Target, the bacterial type IV secretion protein Rhs: MSPVERETIARREPIRKAEPTAELVRDFWRQMTRAYGSRVIDKRSAWEMRLVGMFLNRIKVLDETEFLRRYTTTIGKRIYTPFDVGVPHEHYSLWNQITVCVHEHQHVEQLLRDSWIKFAGRYLVSSAARAAYEAEAFRCNMELHFWRFGEIPDLKKLARRLEHYGCDQADIDMAERMLELSAATVRRGGIVNRASQKAISWLERHAPELKHEESE

Starting design, a 90-residue minibinder: DDDDDDDSEERRFKFRESVEKFARLALRFIDLLSSSSSSEETKERLREISRELLRAARISLALIQDDDEFEVFLFLALLLYREIRKILKR

The site was a mostly helical surface of the target. Binder helix 1 lay along target W47, L51, F55 and R58. Binder helix 3 ran from target R39 and R78 across a hydrophobic stretch that included V52, F55, I59, I75, W116, L124 and V125.

All structures and changes in binding described here were predicted by computation, and none was measured. Each mutant was built on and compared with the template, meaning the best design up to that point.

## Mutant 1: F15Y and S34A

In helix 1, binder F15 rested against target W47, while S34 had no lasting contact with the target. Predicted binding was reduced. Y15 still met W47 and A34 stayed clear of the target. Binder L79 lost touch with target L56, but the contacts offered no clear explanation.

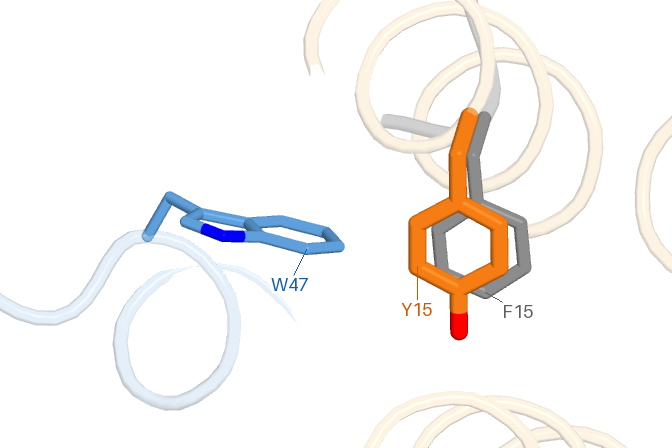
F15Y beside target W47, with the old side chain gray, the new one orange and target residues blue. Throughout, dashed lines are the polar contacts of just the one model drawn; the text counts only contacts that most of the models share.

## Mutant 2: R16N and L79R

Binder R16, in helix 1, touched target W47 and sat near the like charge of R50. Binder L79, in helix 3, lay against target F55 and L56. The pair was predicted to be strongly deleterious, and the complex could not be modelled reliably. A charge on a hydrophobic patch is costly, which makes R79 a plausible cause, though R16N may have contributed.

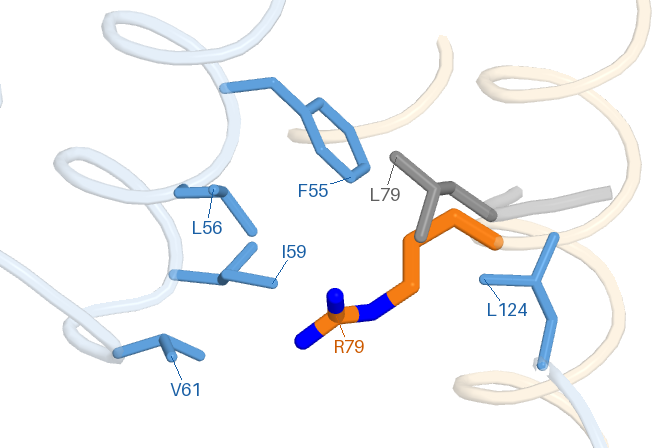
L79R with target F55, L56, I59, V61 and L124.

## Mutant 3: E20G and E71Q

Binder E20, in helix 1, leaned on target L51. Binder E71, in helix 3, formed a salt bridge with target R78 and both touched and hydrogen-bonded to W116. Predicted affinity was much lower. G20 only grazed L51, and Q71 stayed against W116 without either polar interaction. Binder D68 also lost its backbone hydrogen bond to target R78. A weakened polar network could be responsible, as could glycine's tendency to loosen a helix.

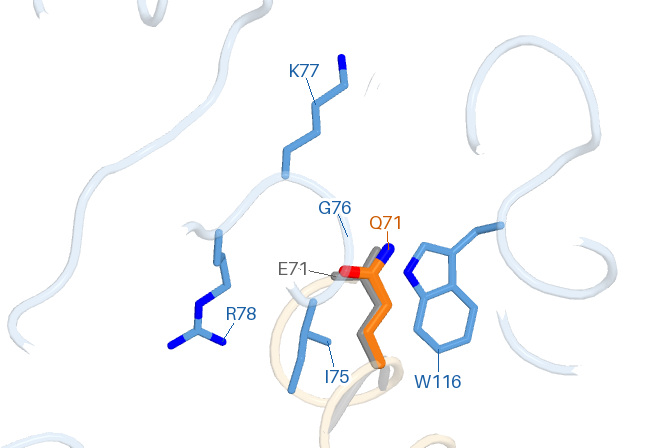
E71Q with target I75, G76, R78 and W116.

## Mutant 4: L76A and R82K

Within helix 3, binder L76 contacted target L51 and F55. Binder R82 hydrogen-bonded to the backbone of target L124 and touched V125, close to the positive R130. The result was a large predicted loss. A76 no longer held any steady target contact, and K82 met L124 and V125 without the hydrogen bond. Alanine probably left a hydrophobic gap, and lysine may have been a poor substitute for arginine's branched set of donors.

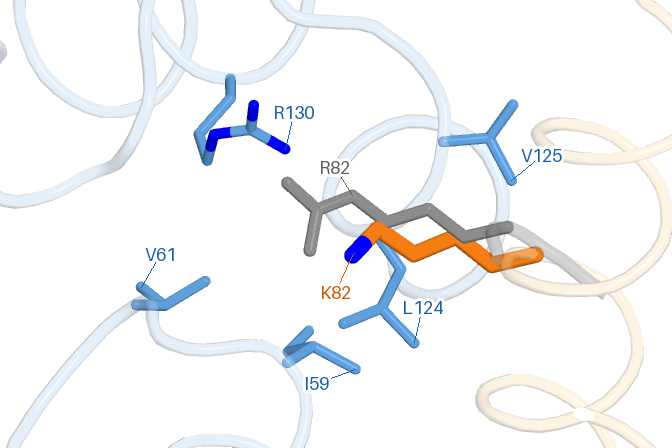
R82K with target L124, V125 and R130.

## Mutant 5: L79M and E83P

Binder L79 sat on target F55 and L56, and E83, one turn along helix 3, touched target I59. These mutations were predicted to be harmful. M79 reached further, adding target V52 and L124, and P83 met F55 and I59. However, binder R82 lost its hydrogen bond, while binder I30 and R85 lost their target contacts. Proline cannot donate a helical backbone hydrogen bond, so it may have distorted this end of the helix.

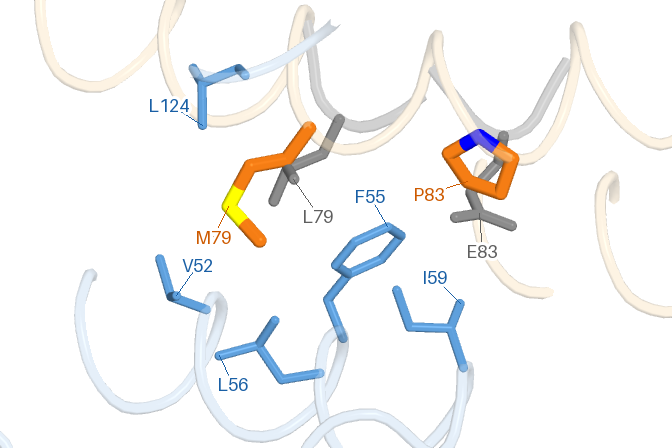
L79M and E83P with target V52, F55, L56, I59 and L124.

## Mutant 6: R16Y and L27G

Along helix 1, binder R16 contacted target W47, and L27 contacted target F55 and R58. Predicted binding was sharply reduced. Y16 kept W47, but G27 merely brushed its neighbors. Binder F15 and V19 came away from target W47, and binder A23 from L51. This suggests that helix 1 shifted, perhaps because glycine made it more flexible or tyrosine fitted differently.

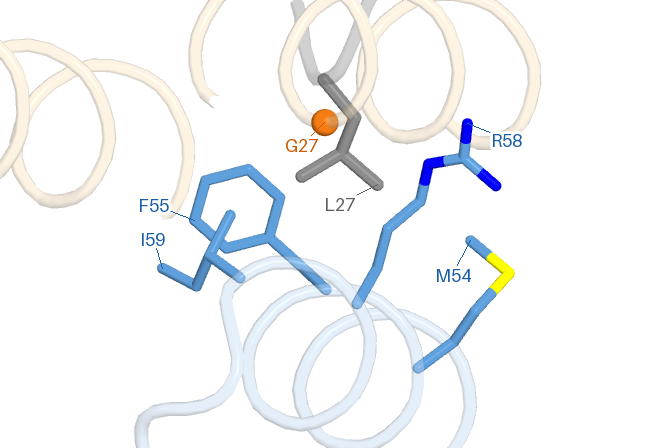
L27G with target M54, F55, R58 and I59.

## Mutant 7: E71R and L74F

Binder E71 made polar contacts with target R78 and W116, and nearby L74 rested on target W116 and I117. The mutant had lower predicted affinity. F74 kept both partners, while R71 touched target G76 and W116 but made neither polar contact. Binder D68 lost its salt bridge to target R39 and its backbone hydrogen bond to R78. Placing a positive charge near the target's arginines probably unsettled this cluster.

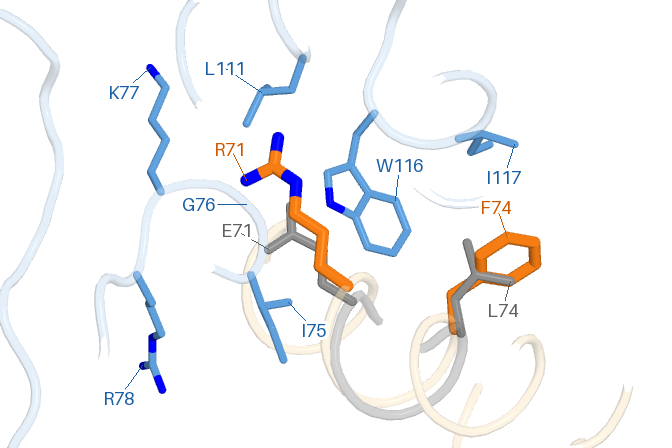
E71R and L74F with target G76, R78, W116 and I117.

## Mutant 8: V72T and E83Y

In helix 3, binder V72 lay against target E48, and E83 against target I59. The combination was predicted to be beneficial and became the template. T72 kept E48 and added a hydrogen bond to target R78, while Y83 stayed on I59. Binder L27 gained a backbone hydrogen bond with target R58, although E71 lost its salt bridge.

Threonine has roughly valine's shape with a hydroxyl in place of one methyl, which likely suited these charged surroundings. An aromatic ring may likewise have suited I59 better than an acid. Neither mutation was tested alone.

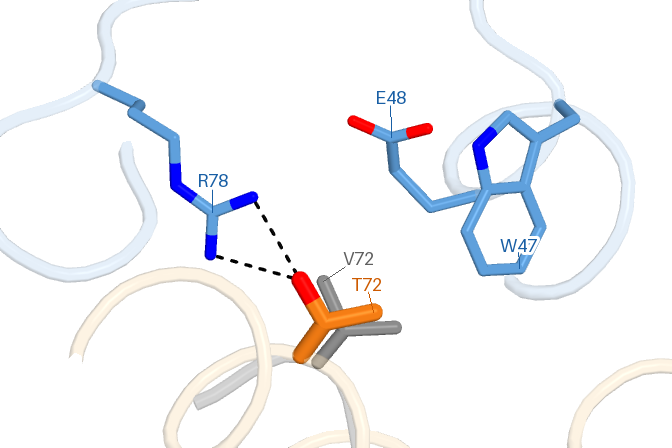
V72T with target W47, E48 and R78.

## Mutant 9: E71L and R85K

In the new template, binder E71 touched and hydrogen-bonded to target W116. Binder R85, late in helix 3, touched target V125. A predicted loss followed. Both new side chains kept their partners, but leucine could not form the hydrogen bond, and helix 1 also lost some contact with target F55 and R58. Every mutant that replaced E71 lacked that bond and fared worse, which suggests it mattered, although each carried a second mutation.

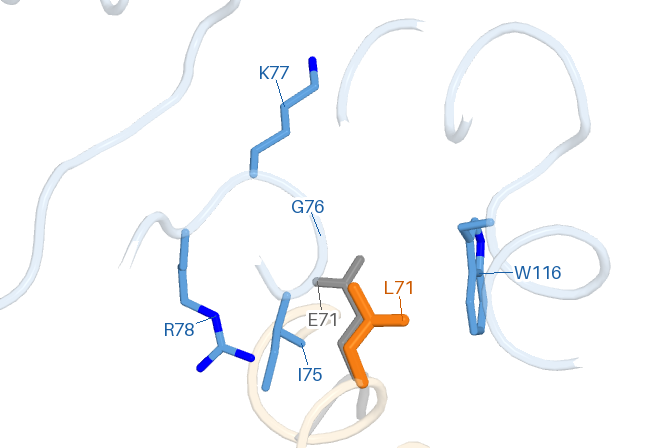
E71L with target I75, G76, R78 and W116.

## Mutant 10: L27R and T72R

Binder L27 lay against target M54, F55 and R58, and binder T72 sat between target E48 and R78. The two arginines were predicted to be very harmful, and no dependable bound arrangement emerged. Each put a long, positive side chain beside a target arginine, so repulsion and crowding are reasonable guesses.

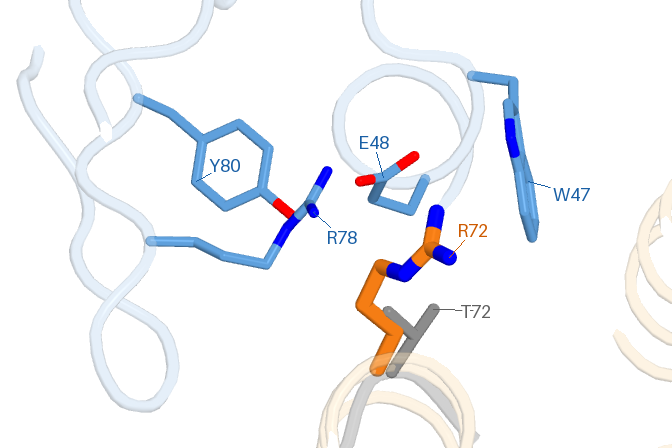
T72R with target W47, E48, R78 and Y80.

## Mutant 11: L27R and Y83Q

Here the change at binder L27, beside target M54, F55 and R58, was paired with replacement of Y83, which touched target I59. Predicted binding was reduced. R27 retained only M54, and Q83 still reached I59. Arginine seemed a poor match for the surface around target F55 and R58. The loss was milder than in mutant 10, hinting that T72R had added damage there.

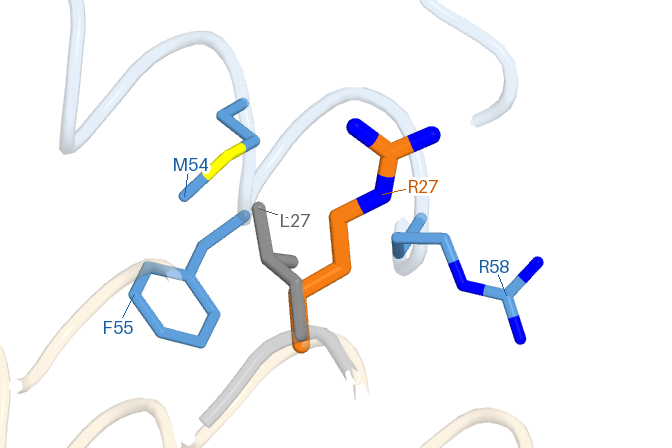
L27R with target M54, F55 and R58.

## Mutant 12: D31I and F75L

Binder D31, in helix 1, formed a salt bridge with target R58. Binder F75, in helix 3, nestled among target V52, I75 and L124. This pair was predicted to be deleterious. I31 hardly reached R58, and binder L27 lost its backbone hydrogen bond to that residue. L75 kept the same neighbors but may have filled the space less well. Losing the polar contacts with R58 could also explain the result.

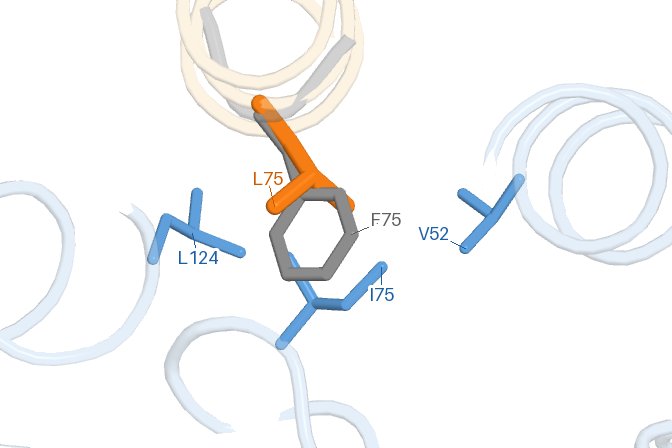
F75L with target V52, I75 and L124.

## Mutant 13: F75D and Y83F

Both aromatic residues faced hydrophobic target side chains: binder F75 met V52, I75 and L124, and binder Y83 met I59. Predicted affinity was far lower. D75 held on to target I75 alone, whereas F83 kept I59. Binder E71 regained its salt bridge to target R78, evidently without compensating. The likelier cause was the small, charged aspartate in a nonpolar pocket, since Y83F removed only a hydroxyl.

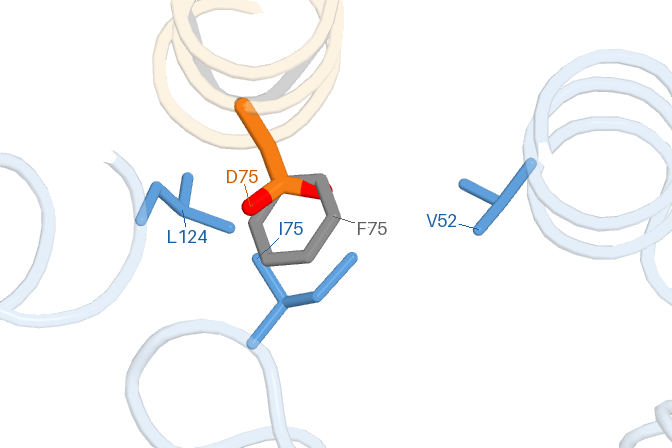
F75D with target V52, I75 and L124.

## Mutant 14: D31S and L74S

Binder D31 was paired with the charge of target R58, and binder L74 leaned on target W116. Predicted binding was essentially unchanged, and the template was retained. S31 hydrogen-bonded to R58, S74 still touched W116, and binder F70 joined it there. A neutral hydrogen bond could apparently stand in for the salt bridge, and F70 may have made up for the smaller side chain at 74.

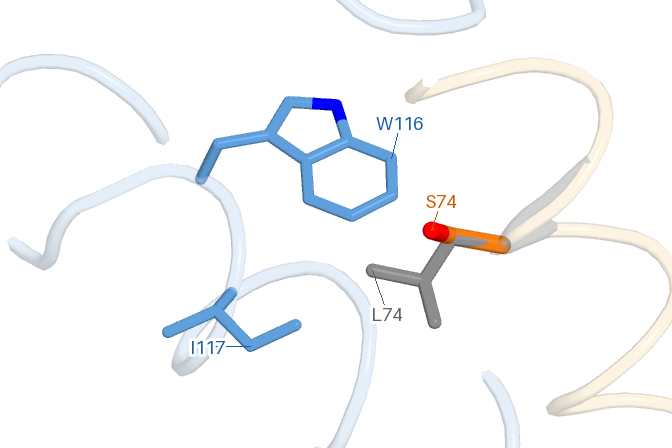
L74S with target W116 and I117.

## Mutant 15: T72E and L79W

Binder T72 touched target E48 and hydrogen-bonded to target R78, while binder L79 rested on target V52 and F55. The outcome was a severe predicted loss, with the binder's placement left uncertain. Glutamate may have been repelled by E48, and tryptophan may have been too bulky for the space that leucine occupied.

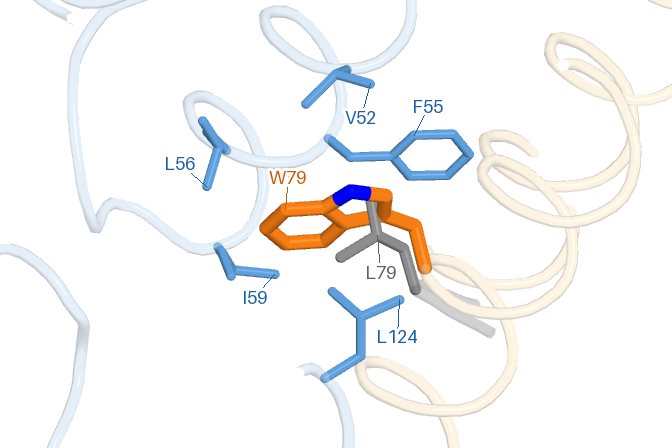
L79W with target V52, F55, L56, I59 and L124.

## Mutant 16: L27S and Y83R

Binder L27 contacted target M54, F55 and R58, and binder Y83 contacted target I59. Together the mutations were predicted to be harmful. S27 kept only R58, and R83 remained on I59. Binder A23 slipped off target F55, and binder L79 off V52. Both replacements brought more polar groups to a largely hydrophobic surface, which probably accounted for the loss.

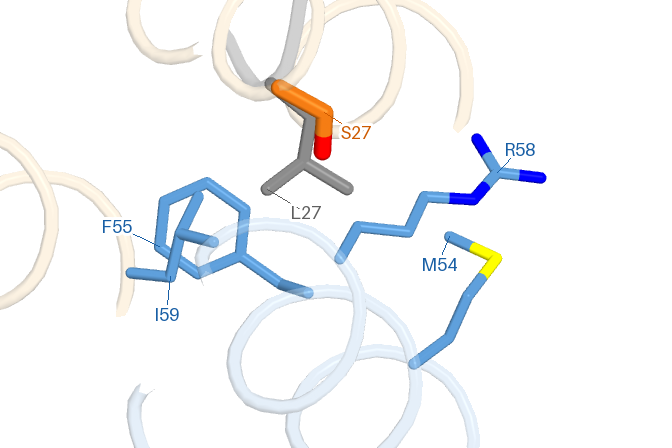
L27S with target M54, F55, R58 and I59.

## Mutant 17: L27A and D31Q

These helix 1 positions shared a partner, target R58: binder L27 touched it along with M54 and F55, and D31 formed the salt bridge. Predicted binding was improved, and this mutant became the template. A27 met F55 and R58, and Q31 hydrogen-bonded to the R58 backbone. Binder I30 gained target I59 and binder Y83 gained V61, while binder A23 and L76 gave up contacts with L51.

Alanine is small and nonpolar and favors helices, so it may have let this end of helix 1 settle closer without the drawbacks of glycine or serine. Glutamine's longer reach may also have helped, and the two effects could not be separated.

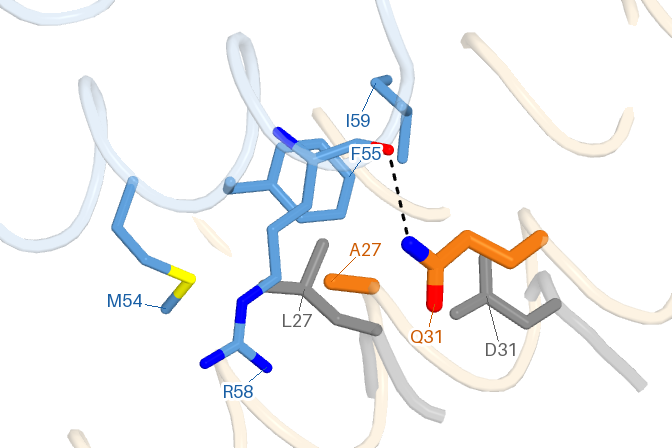
L27A and D31Q with target M54, F55, R58 and I59.

## Mutant 18: E20W and L80M

Binder E20 rested on target L51, and L80, in helix 3, only skimmed target F55. The pair was predicted to be roughly neutral and was not carried forward. W20 spread over target R50, L51 and M54, while M80 remained marginal. Elsewhere, binder L76 lost target V52, Y83 lost F55, and R82 lost a hydrogen bond to the backbone of target Y165. Gains on one helix may have been cancelled by losses on the other.

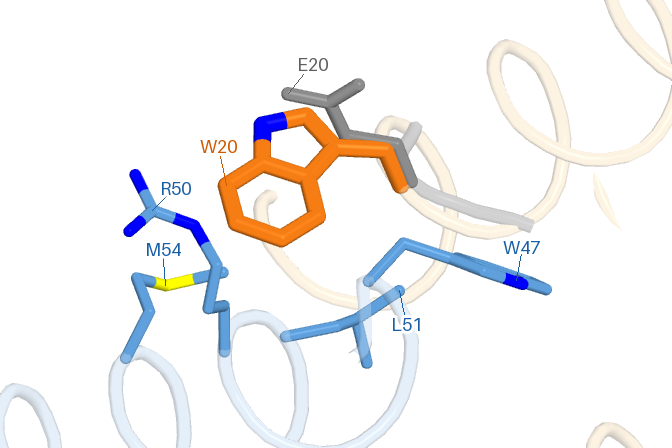
E20W with target W47, R50, L51 and M54.

## What the target wants

The best design was mutant 17, which carried L27A, D31Q, V72T and E83Y. Its interface was modelled with confidence, and its predicted binding was much improved over the start.

Final sequence: DDDDDDDSEERRFKFRESVEKFARLAARFIQLLSSSSSSEETKERLREISRELLRAARISLALIQDDDEFETFLFLALLLYRYIRKILKR

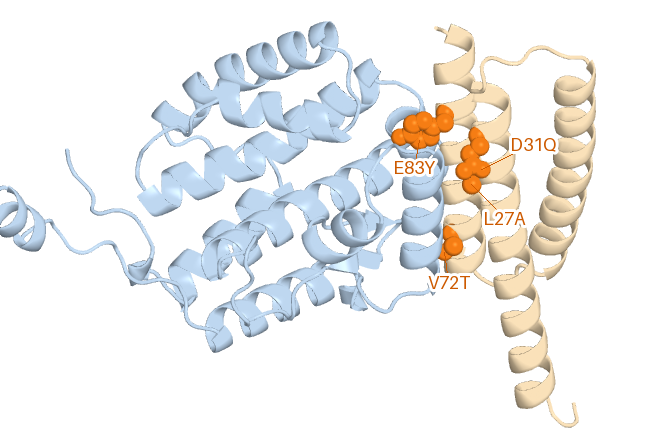
The whole final complex, with the target pale blue, the binder pale orange and the side chains that differ from the start shown as orange spheres.

Because mutations came in pairs, the preferences at single positions are inferences. The predictions favored a hydrophobic core on binder helix 3: phenylalanine at 75 among target V52, I75 and L124, leucines at 76 and 79 by target V52 and F55, and tyrosine at 83 over target F55, I59 and V61. Binder L78 and Y81, never varied, covered the region around target L124 and V125.

At the polar edges, they favored keeping binder D68 by target R39 and R78, E71 by target W116, and R82 by the target backbone, with a compact hydroxyl-bearing residue at 72 to meet target R78. On helix 1, they favored keeping F15 and R16 on target W47, with alanine at 27 against target F55 and glutamine at 31 reaching the R58 backbone. Binder positions 20, 74 and 80 appeared to tolerate some change.

The predictions disfavored charge in the core at 75 or 79, great bulk at 79, long charged side chains at 72, arginine at 27 or 71, and glycine or proline within the binding helices. Extra contacts or a restored salt bridge did not by themselves ensure a predicted gain.